Reshaping a nanobody against a barstar domain protein

A helical surface that mixes charged and nonpolar side chains poses a double problem. A binder must cover the nonpolar atoms closely enough to displace water, while leaving each charge either solvated or paired. The site considered here was such a surface, on a barstar (barnase inhibitor) domain-containing protein from an unclassified Butyrivibrio. All structures and effects were computed rather than measured.

The target sequence was: MTVISTIQRTTTRALNYCMSHEDQTMGQVFYIDLTGISSKEELQALLTKELPLPDYYGSNLDALYDVLTEQGEGWNLIFYNVTKITVDMENYLTKLQKMCKNAANECDNLQIRFFP

The starting nanobody, numbered sequentially and not by an antibody scheme, was: EVQLLESGGGLVQPGGSLRLSCAASGRTDDILSMAWFRQAPGKERELVSEIFARGLTRYADSVKGRFTISRDNSKNTLYLQMNSLKPEDTAVYYCNANADENYEDVNYWGQGTLVTVSS

The two are predicted to dock like this:
Amino acid sequence: MTVISTIQRTTTRALNYCMSHEDQTMGQVFYIDLTGISSKEELQALLTKELPLPDYYGSNLDALYDVLTEQGEGWNLIFYNVTKITVDMENYLTKLQKMCKNAANECDNLQIRFFP
Amino acid sequence: EVQLLESGGGLVQPGGSLRLSCAASGRTDDILSMAWFRQAPGKERELVSEIFARGLTRYADSVKGRFTISRDNSKNTLYLQMNSLKPEDTAVYYCNANADENYEDVNYWGQGTLVTVSS
């Protein structure tokens, strides 16, 4: 994947926008089962298992945003069993959803959906 | 910054009712959840009830069926309806807001309001 885009040279520090350089590559669907997730560590481990995250991945929401917007062109993420996450994770789930909405708004060819 | 102002505490007889209010102001758009905690003399502060942005609620076992948490988003106000009060509910009640600030959790606390349940 090449980190080059005319969009990257627009003004503003919109450094987190999606690069569509390889939009002709395989669309990939990733299924992420949230059943029983009870900690940030469990969620991040699940993400590392289900997504092709880089070796330097920092295991936090900022790092995930960067990966999604820099490497996520063509990805379709399906988070499901959202209602089966433990209540202690409710606020983190809300932050995750907000981050995913922001990332998808930056990228025409990135889709992220959450299902009960 | 979020500012929280509690009201509604007081003295009440066992079996009575009180309604606590907590007005939130400031940057309320980033609030992830709001909660009531309480602290009795000599005890640690404990969660009483929480309401999340998506509407889910939870309660401490000791108050289930007697207390109801709710919010009015148009007024940015959190409520706790306390029914069937018992002497063991005597405590200072604190409003809490957990907010998302740059993907970090930040907790804001009110000053507390005293609830005394006594004959």

In CDR1, L32 and S33 met the target around N91. CDR2 covered target V87 and paired its arginines, R54 and R58, with E90 and D88, while CDR3 gathered around target K95. Each mutant was made from and compared with the reference, the best design up to that point.

The first mutant changed A to P at position 53, where the alanine had no steady contact with the target. Under this mutation, predicted affinity hardly moved. The proline grazed target N91 and T94, and binder S33 gained a backbone hydrogen bond to N91, but these additions apparently counted for little. Alanine was retained.

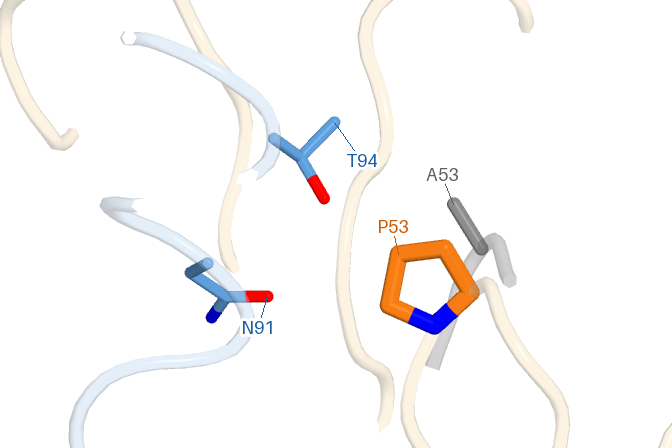
A to P at position 53, with the old side chain in gray, the new one in orange, and target N91 and T94 in blue. Each close-up shows one of several predicted models, with close polar atoms joined by dashes; the discussion ignores those that don't recur across predictions.

In CDR3, D to W at position 100 was combined with N to D at position 102. D100 had rested against target K95, while binder N102 had no steady partner. The pair gave a gain in predicted affinity and became the reference. W100 lay against target L61, K95 and K98, and D102 remained free. Binder N98 lost its hydrogen bond to N91, and Y103 lost its hold on K95 and M99. An indole can cover both a leucine and the hydrocarbon stems of lysines, which probably outweighed those losses, although the two mutations were not separated.

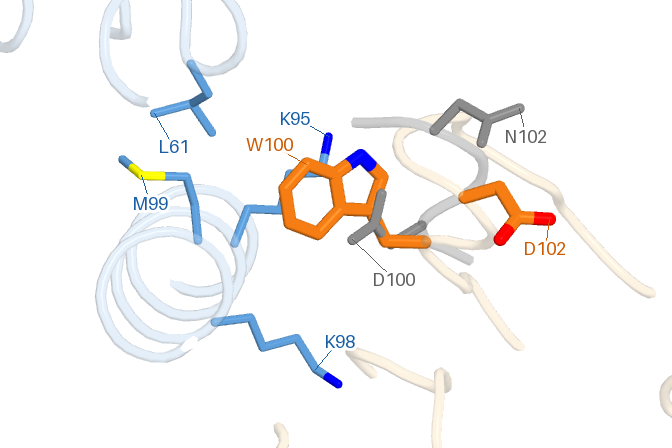
D to W at position 100 and N to D at position 102, with target L61, K95, K98 and M99.

The next mutant carried D to E at position 29 and R to W at position 58. D29 had brushed target K98, and R58 had leaned on V87 and formed a salt bridge with D88. Against the target, this mutant was predicted to perform worse than the reference. E29 made a backbone hydrogen bond to K98, but W58 found no lasting contact. Loss of the ion pair was the likelier cause, and neither mutation was kept.

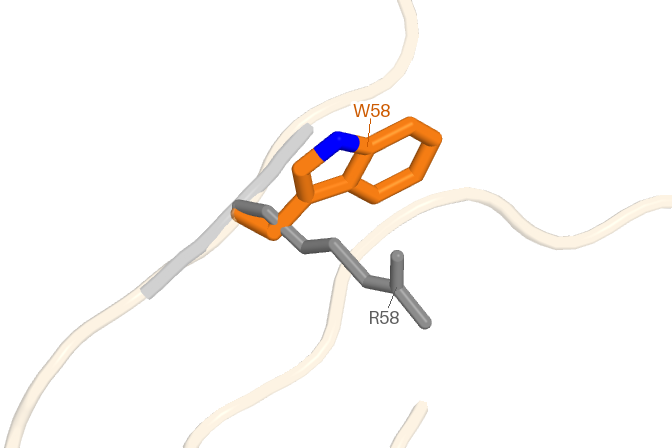
R to W at position 58, with the old binder laid onto the new pose and no target residue near enough to draw.

Three mutations followed together: L to D at position 32, F to I at position 52 and N to D at position 98. L32 had touched target N91, T94, K95 and K98, F52 had covered V87, E90 and N91, and binder N98 had just reached N91. Under these changes, predicted affinity fell steeply, and the reference stood. The mutant could not be placed on the target with confidence. Trading nonpolar surface for carboxylates, which are costly to bury, may have contributed.

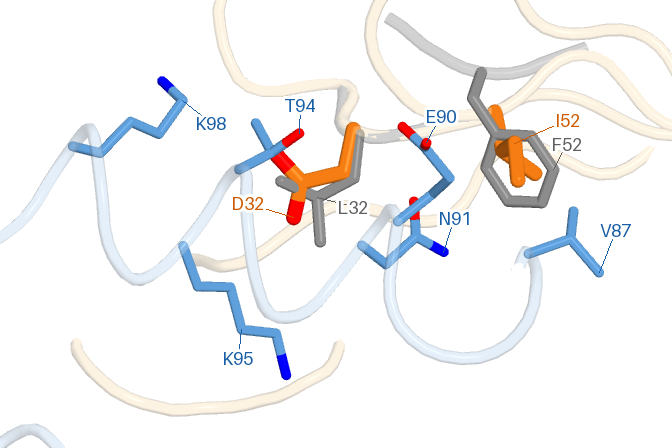
F to I at position 52 and L to D at position 32, overlaid on the earlier pose with target V87, E90, N91, T94, K95 and K98.

Another mutant changed N to H at position 98, which lightly touched target N91, and D to Y at position 105, which formed a salt bridge with K95. The result was a large loss of predicted affinity, and both were discarded. No reliable binding geometry emerged. Tyrosine could not supply the charge that had balanced K95, though crowding by the histidine was also possible.

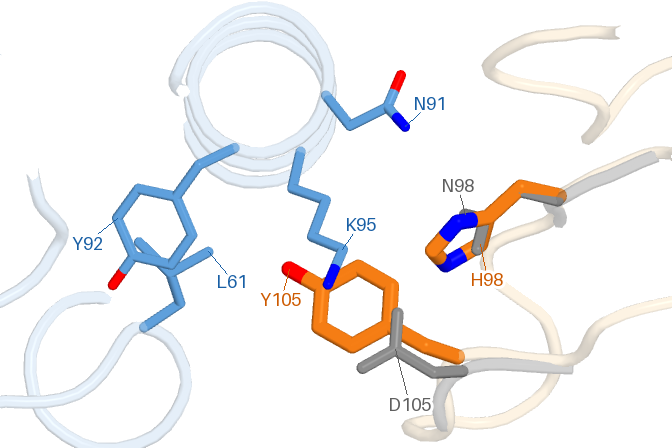
D to Y at position 105 and N to H at position 98, overlaid on the earlier pose with target L61, N91, Y92 and K95.

L to S at position 56 was then joined with W to F at position 100 and Y to L at position 103. On the target, L56 had contacted V87 and E90, W100 had spanned L61, K95 and K98, and Y103 had met D62. This mutant was predicted to perform far worse than the reference and was set aside. S56 formed a hydrogen bond to E90, but F100 kept only K95, and L103 scarcely reached D62. The smaller side chains apparently gave up more than a hydrogen bond could repay.

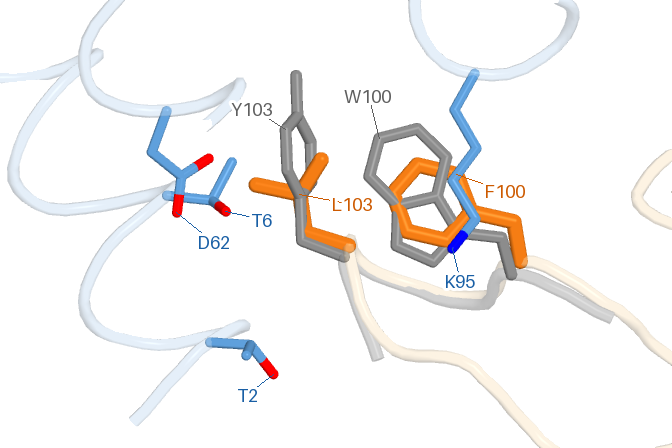
Y to L at position 103 and W to F at position 100, with the old binder laid onto the new pose beside target T2, T6, D62 and K95.

The next combination was L to N at position 32, W to Y at position 100 and D to L at position 105. All three original residues had touched target K95, the first two by packing and the third through its charge. Under these mutations, modelled affinity dropped sharply, leaving the reference unchanged. The binder's position became uncertain, plausibly because the lysine's nonpolar cover and its countercharge were disturbed at once.

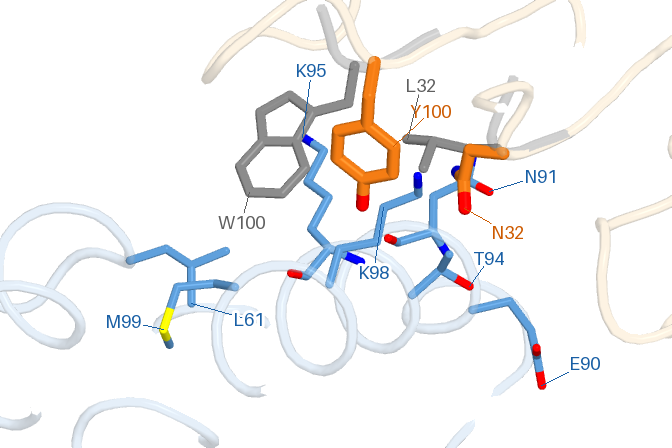
W to Y at position 100 and L to N at position 32, overlaid on the earlier pose near target L61, N91, T94, K95 and K98.

A further mutant carried R to G at position 58, W to Y at position 100 and Y to A at position 103. These positions had engaged target V87 and D88, the patch from L61 to the two lysines, and D62, respectively. The set brought a large loss of predicted affinity and was dropped. No dependable complex was obtained. Both ends of the interface had probably been weakened, and the damage could not be assigned to one mutation.

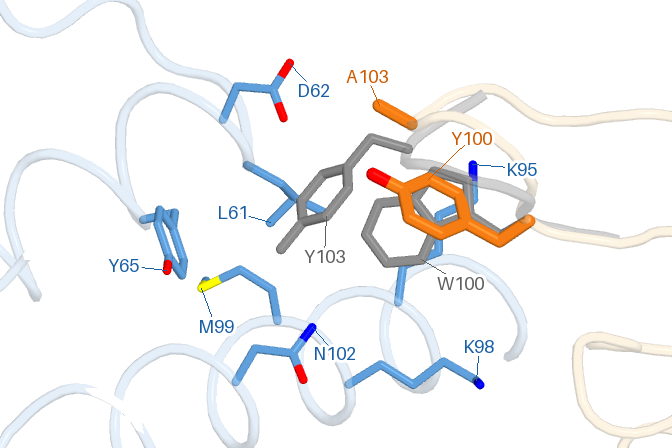
W to Y at position 100 and Y to A at position 103, overlaid on the earlier pose near target L61, D62, Y65, K95, K98 and M99.

F to I at position 52 was next made alone, replacing the ring that lay across target V87, E90 and N91. Against the target, the mutant was predicted to fare far worse than the reference, so phenylalanine stayed. The model gave no trustworthy placement. Since isoleucine is also nonpolar, the position seemed to depend on shape, with a flat ring covering the helix as a shorter, branched chain could not.

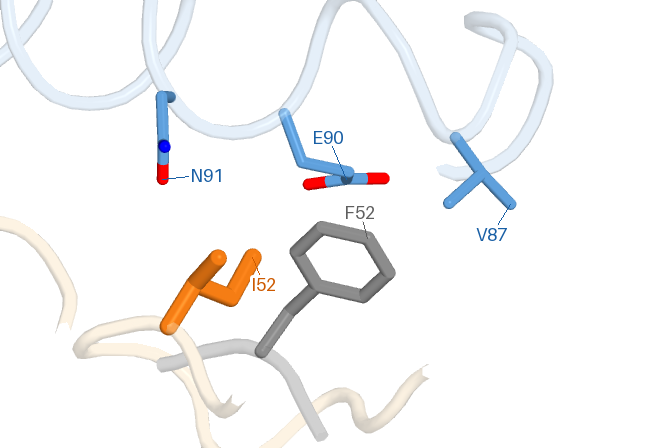
F to I at position 52, with target V87, E90 and N91.

F to R at position 52 was paired with R to L at position 58. Both old residues had touched target V87, with F52 extending to E90 and N91 and R58 pairing with D88. Under this exchange, predicted affinity moved far downward, and the reference was kept. No convincing arrangement was found. An arginine near acidic E90 apparently could not make up for removing both the ring and the existing salt bridge.

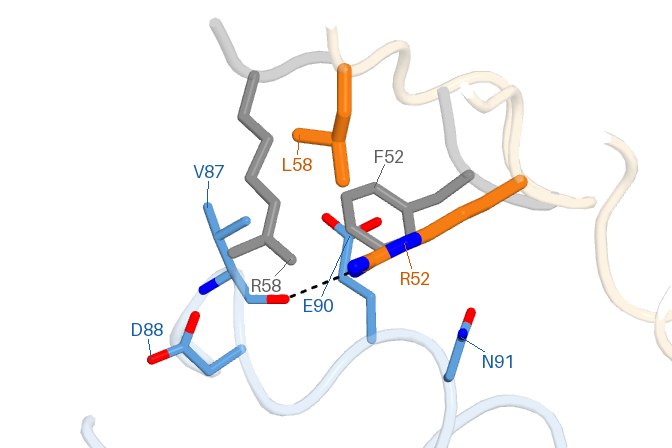
F to R at position 52 and R to L at position 58, with target V87, D88, E90 and N91.

The following mutant changed Y to W at position 103, where tyrosine rested only on target D62. It yielded a gain in predicted affinity and became the reference. W103 kept D62 and also reached L61, Y65 and M99. Here the credit belonged to a single mutation, and the likely reason was that the larger ring system covered a mostly nonpolar patch that tyrosine had left open.

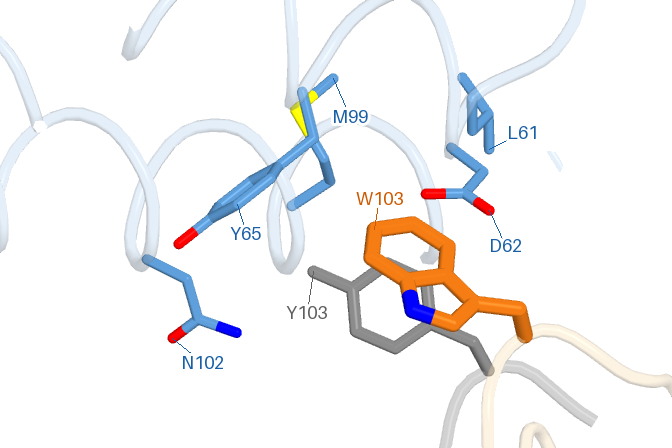
Y to W at position 103, with target L61, D62, Y65, M99 and N102.

In CDR2, A to P at position 53 was combined with R to F at position 54. A53 had grazed target T94, while R54 had paired with E90 and lain along L93. The mutant was predicted to perform far worse than the reference and was not adopted. P53 settled on T94, and F54 contacted target V82, L93, Q97 and F114. Nonpolar contact had grown, but perhaps not enough to offset depriving E90 of its charged partner.

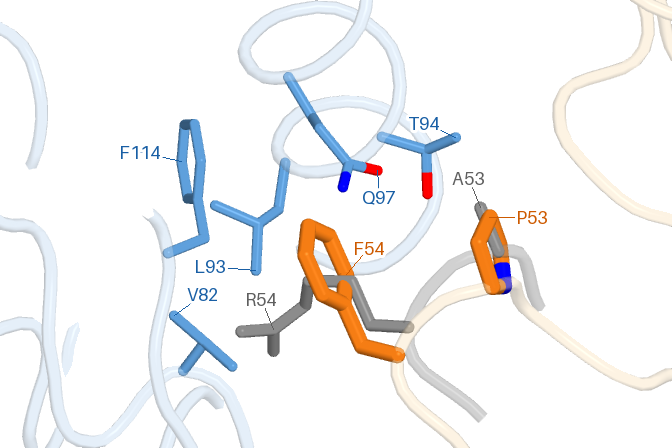
R to F at position 54 and A to P at position 53, with the old binder laid onto the new pose beside target V82, L93, T94, Q97 and F114.

Next came L to E at position 32 and W to K at position 103. L32 had lain against target N91, T94 and K95, and W103 against L61, D62, Y65 and M99. Under these mutations, expected affinity declined greatly, and neither was retained. The complex could not be modelled reliably. Although each new charge might have complemented a neighbor, K95 or D62, close packing seemed to matter more at one or both sites.

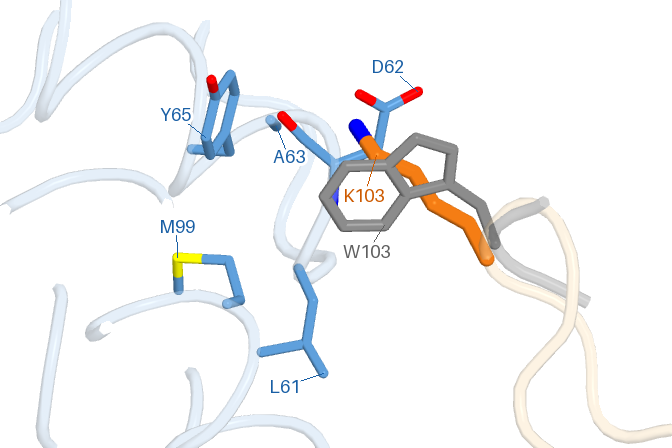
W to K at position 103, overlaid on the earlier pose with target L61, D62, A63, Y65 and M99.

Another mutant combined L to F at position 32, R to P at position 54 and D to S at position 105. L32 had covered target N91, T94 and K95, while R54 and D105 had formed salt bridges with E90 and K95. The outcome was a large loss of predicted affinity, so the reference remained. With no well-defined pose, the cause could only be inferred: the ion pairs were gone, and the ring or the proline might also have fitted poorly.

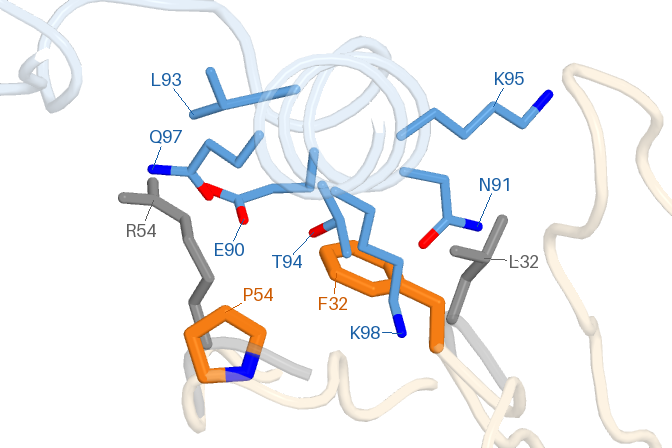
R to P at position 54 and L to F at position 32, overlaid on the earlier pose near target E90, N91, L93, T94 and K95.

A to P at position 53 was then made alone in the current reference, whose alanine lightly touched target T94. The mutant was predicted to perform on par with the reference and was not carried forward. P53 pressed on T94 and binder S33 gained a backbone hydrogen bond to N91, but binder L56 lost contact with V87, possibly cancelling the benefit. This neutral result implicated F54 in the earlier decline of the P53 and F54 pair.

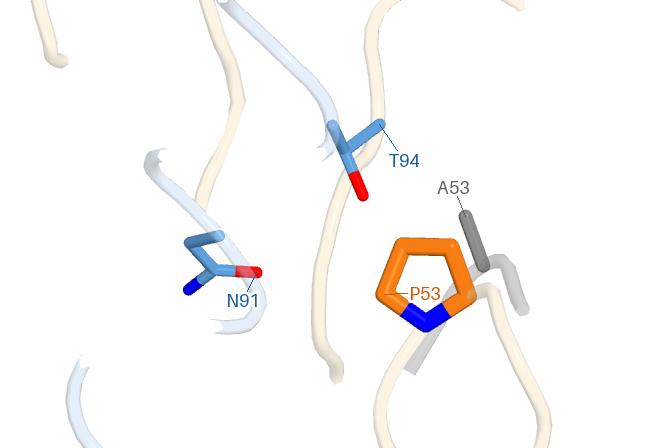
A to P at position 53, with target N91 and T94.

The next mutant joined A to P at position 53 and R to F at position 54 with L to G at position 56. On the target, A53 had brushed T94, R54 had engaged E90 and L93, and L56 had touched V87 and E90. Under these mutations, predicted affinity moved upward, and the mutant became the reference. P53 now lay against E90, N91 and T94, and F54 against V82, I85, E90 and L93. Both F54 and G56 made backbone hydrogen bonds to E90, and binder S33 added one to N91.

Only G56 distinguished this mutant from the unfavorable P53 and F54 pair, so glycine was decisive in that setting. Its small size and flexibility probably let the loop settle around E90, replacing the salt bridge with hydrogen bonds while seating the ring. The value of a mutation could thus depend on its neighbors.

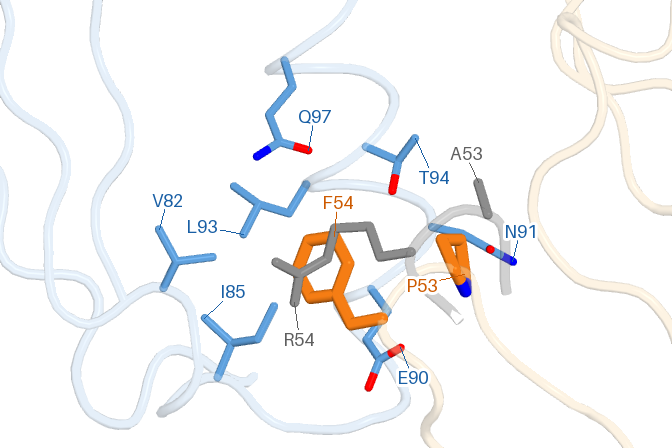
R to F at position 54 and A to P at position 53, with target V82, I85, E90, N91, L93, T94 and Q97.

G to I at position 55 was combined with W to F at position 100. G55 had just touched target E90, and W100 had covered L61, K95 and K98. The pair produced a large loss of predicted affinity and was rejected. No secure placement resulted. A branched side chain may have distorted the CDR2 turn, and the smaller ring may have covered less of its patch, but these effects were not separated.

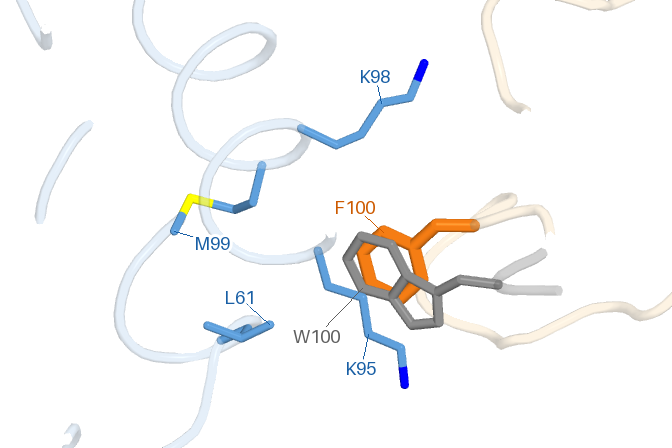
W to F at position 100, with target L61, K95, K98 and M99.

The best design overall therefore carried P53, F54, G56, W100, D102 and W103. Its interface was modelled with confidence, and it was predicted to bind far better than the starting nanobody.

Its sequence was: EVQLLESGGGLVQPGGSLRLSCAASGRTDDILSMAWFRQAPGKERELVSEIFPFGGTRYADSVKGRFTISRDNSKNTLYLQMNSLKPEDTAVYYCNANAWEDWEDVNYWGQGTLVTVSS

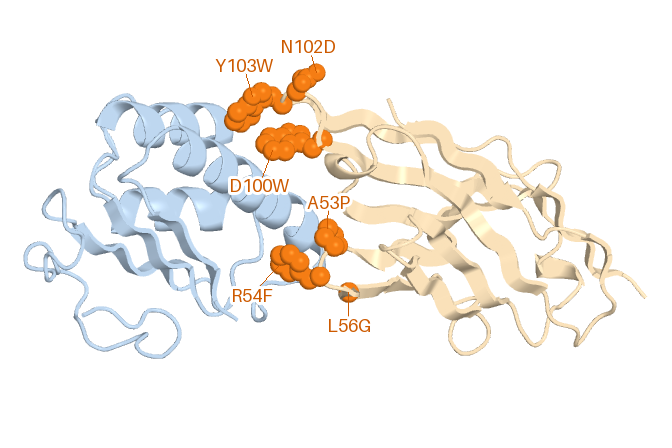
The final complex, with the target in pale blue, the binder in pale orange, and side chains that differ from the start as orange spheres.

The predictions favored broad aromatic side chains on this target: tryptophan at binder position 100 over L61, K95 and K98, tryptophan at 103 over L61, D62, Y65 and M99, and phenylalanine at 52 over V87, E90 and N91. Phenylalanine at 54 was favored, alongside proline at 53, only when glycine at 56 was present and backbone hydrogen bonds engaged target E90. The preferred design also kept leucine at 32 against the helix, serine at 33 bonded to N91, arginine at 58 paired with D88, and aspartate at 105 paired with K95.

The clearest change to avoid was isoleucine in place of the ring at 52. The predictions also disfavored mutants with smaller residues at 100 or 103, replacements for L32, bulk at 55, or no charged partner for target D88 or K95, although those warnings rested on mutations made in combination.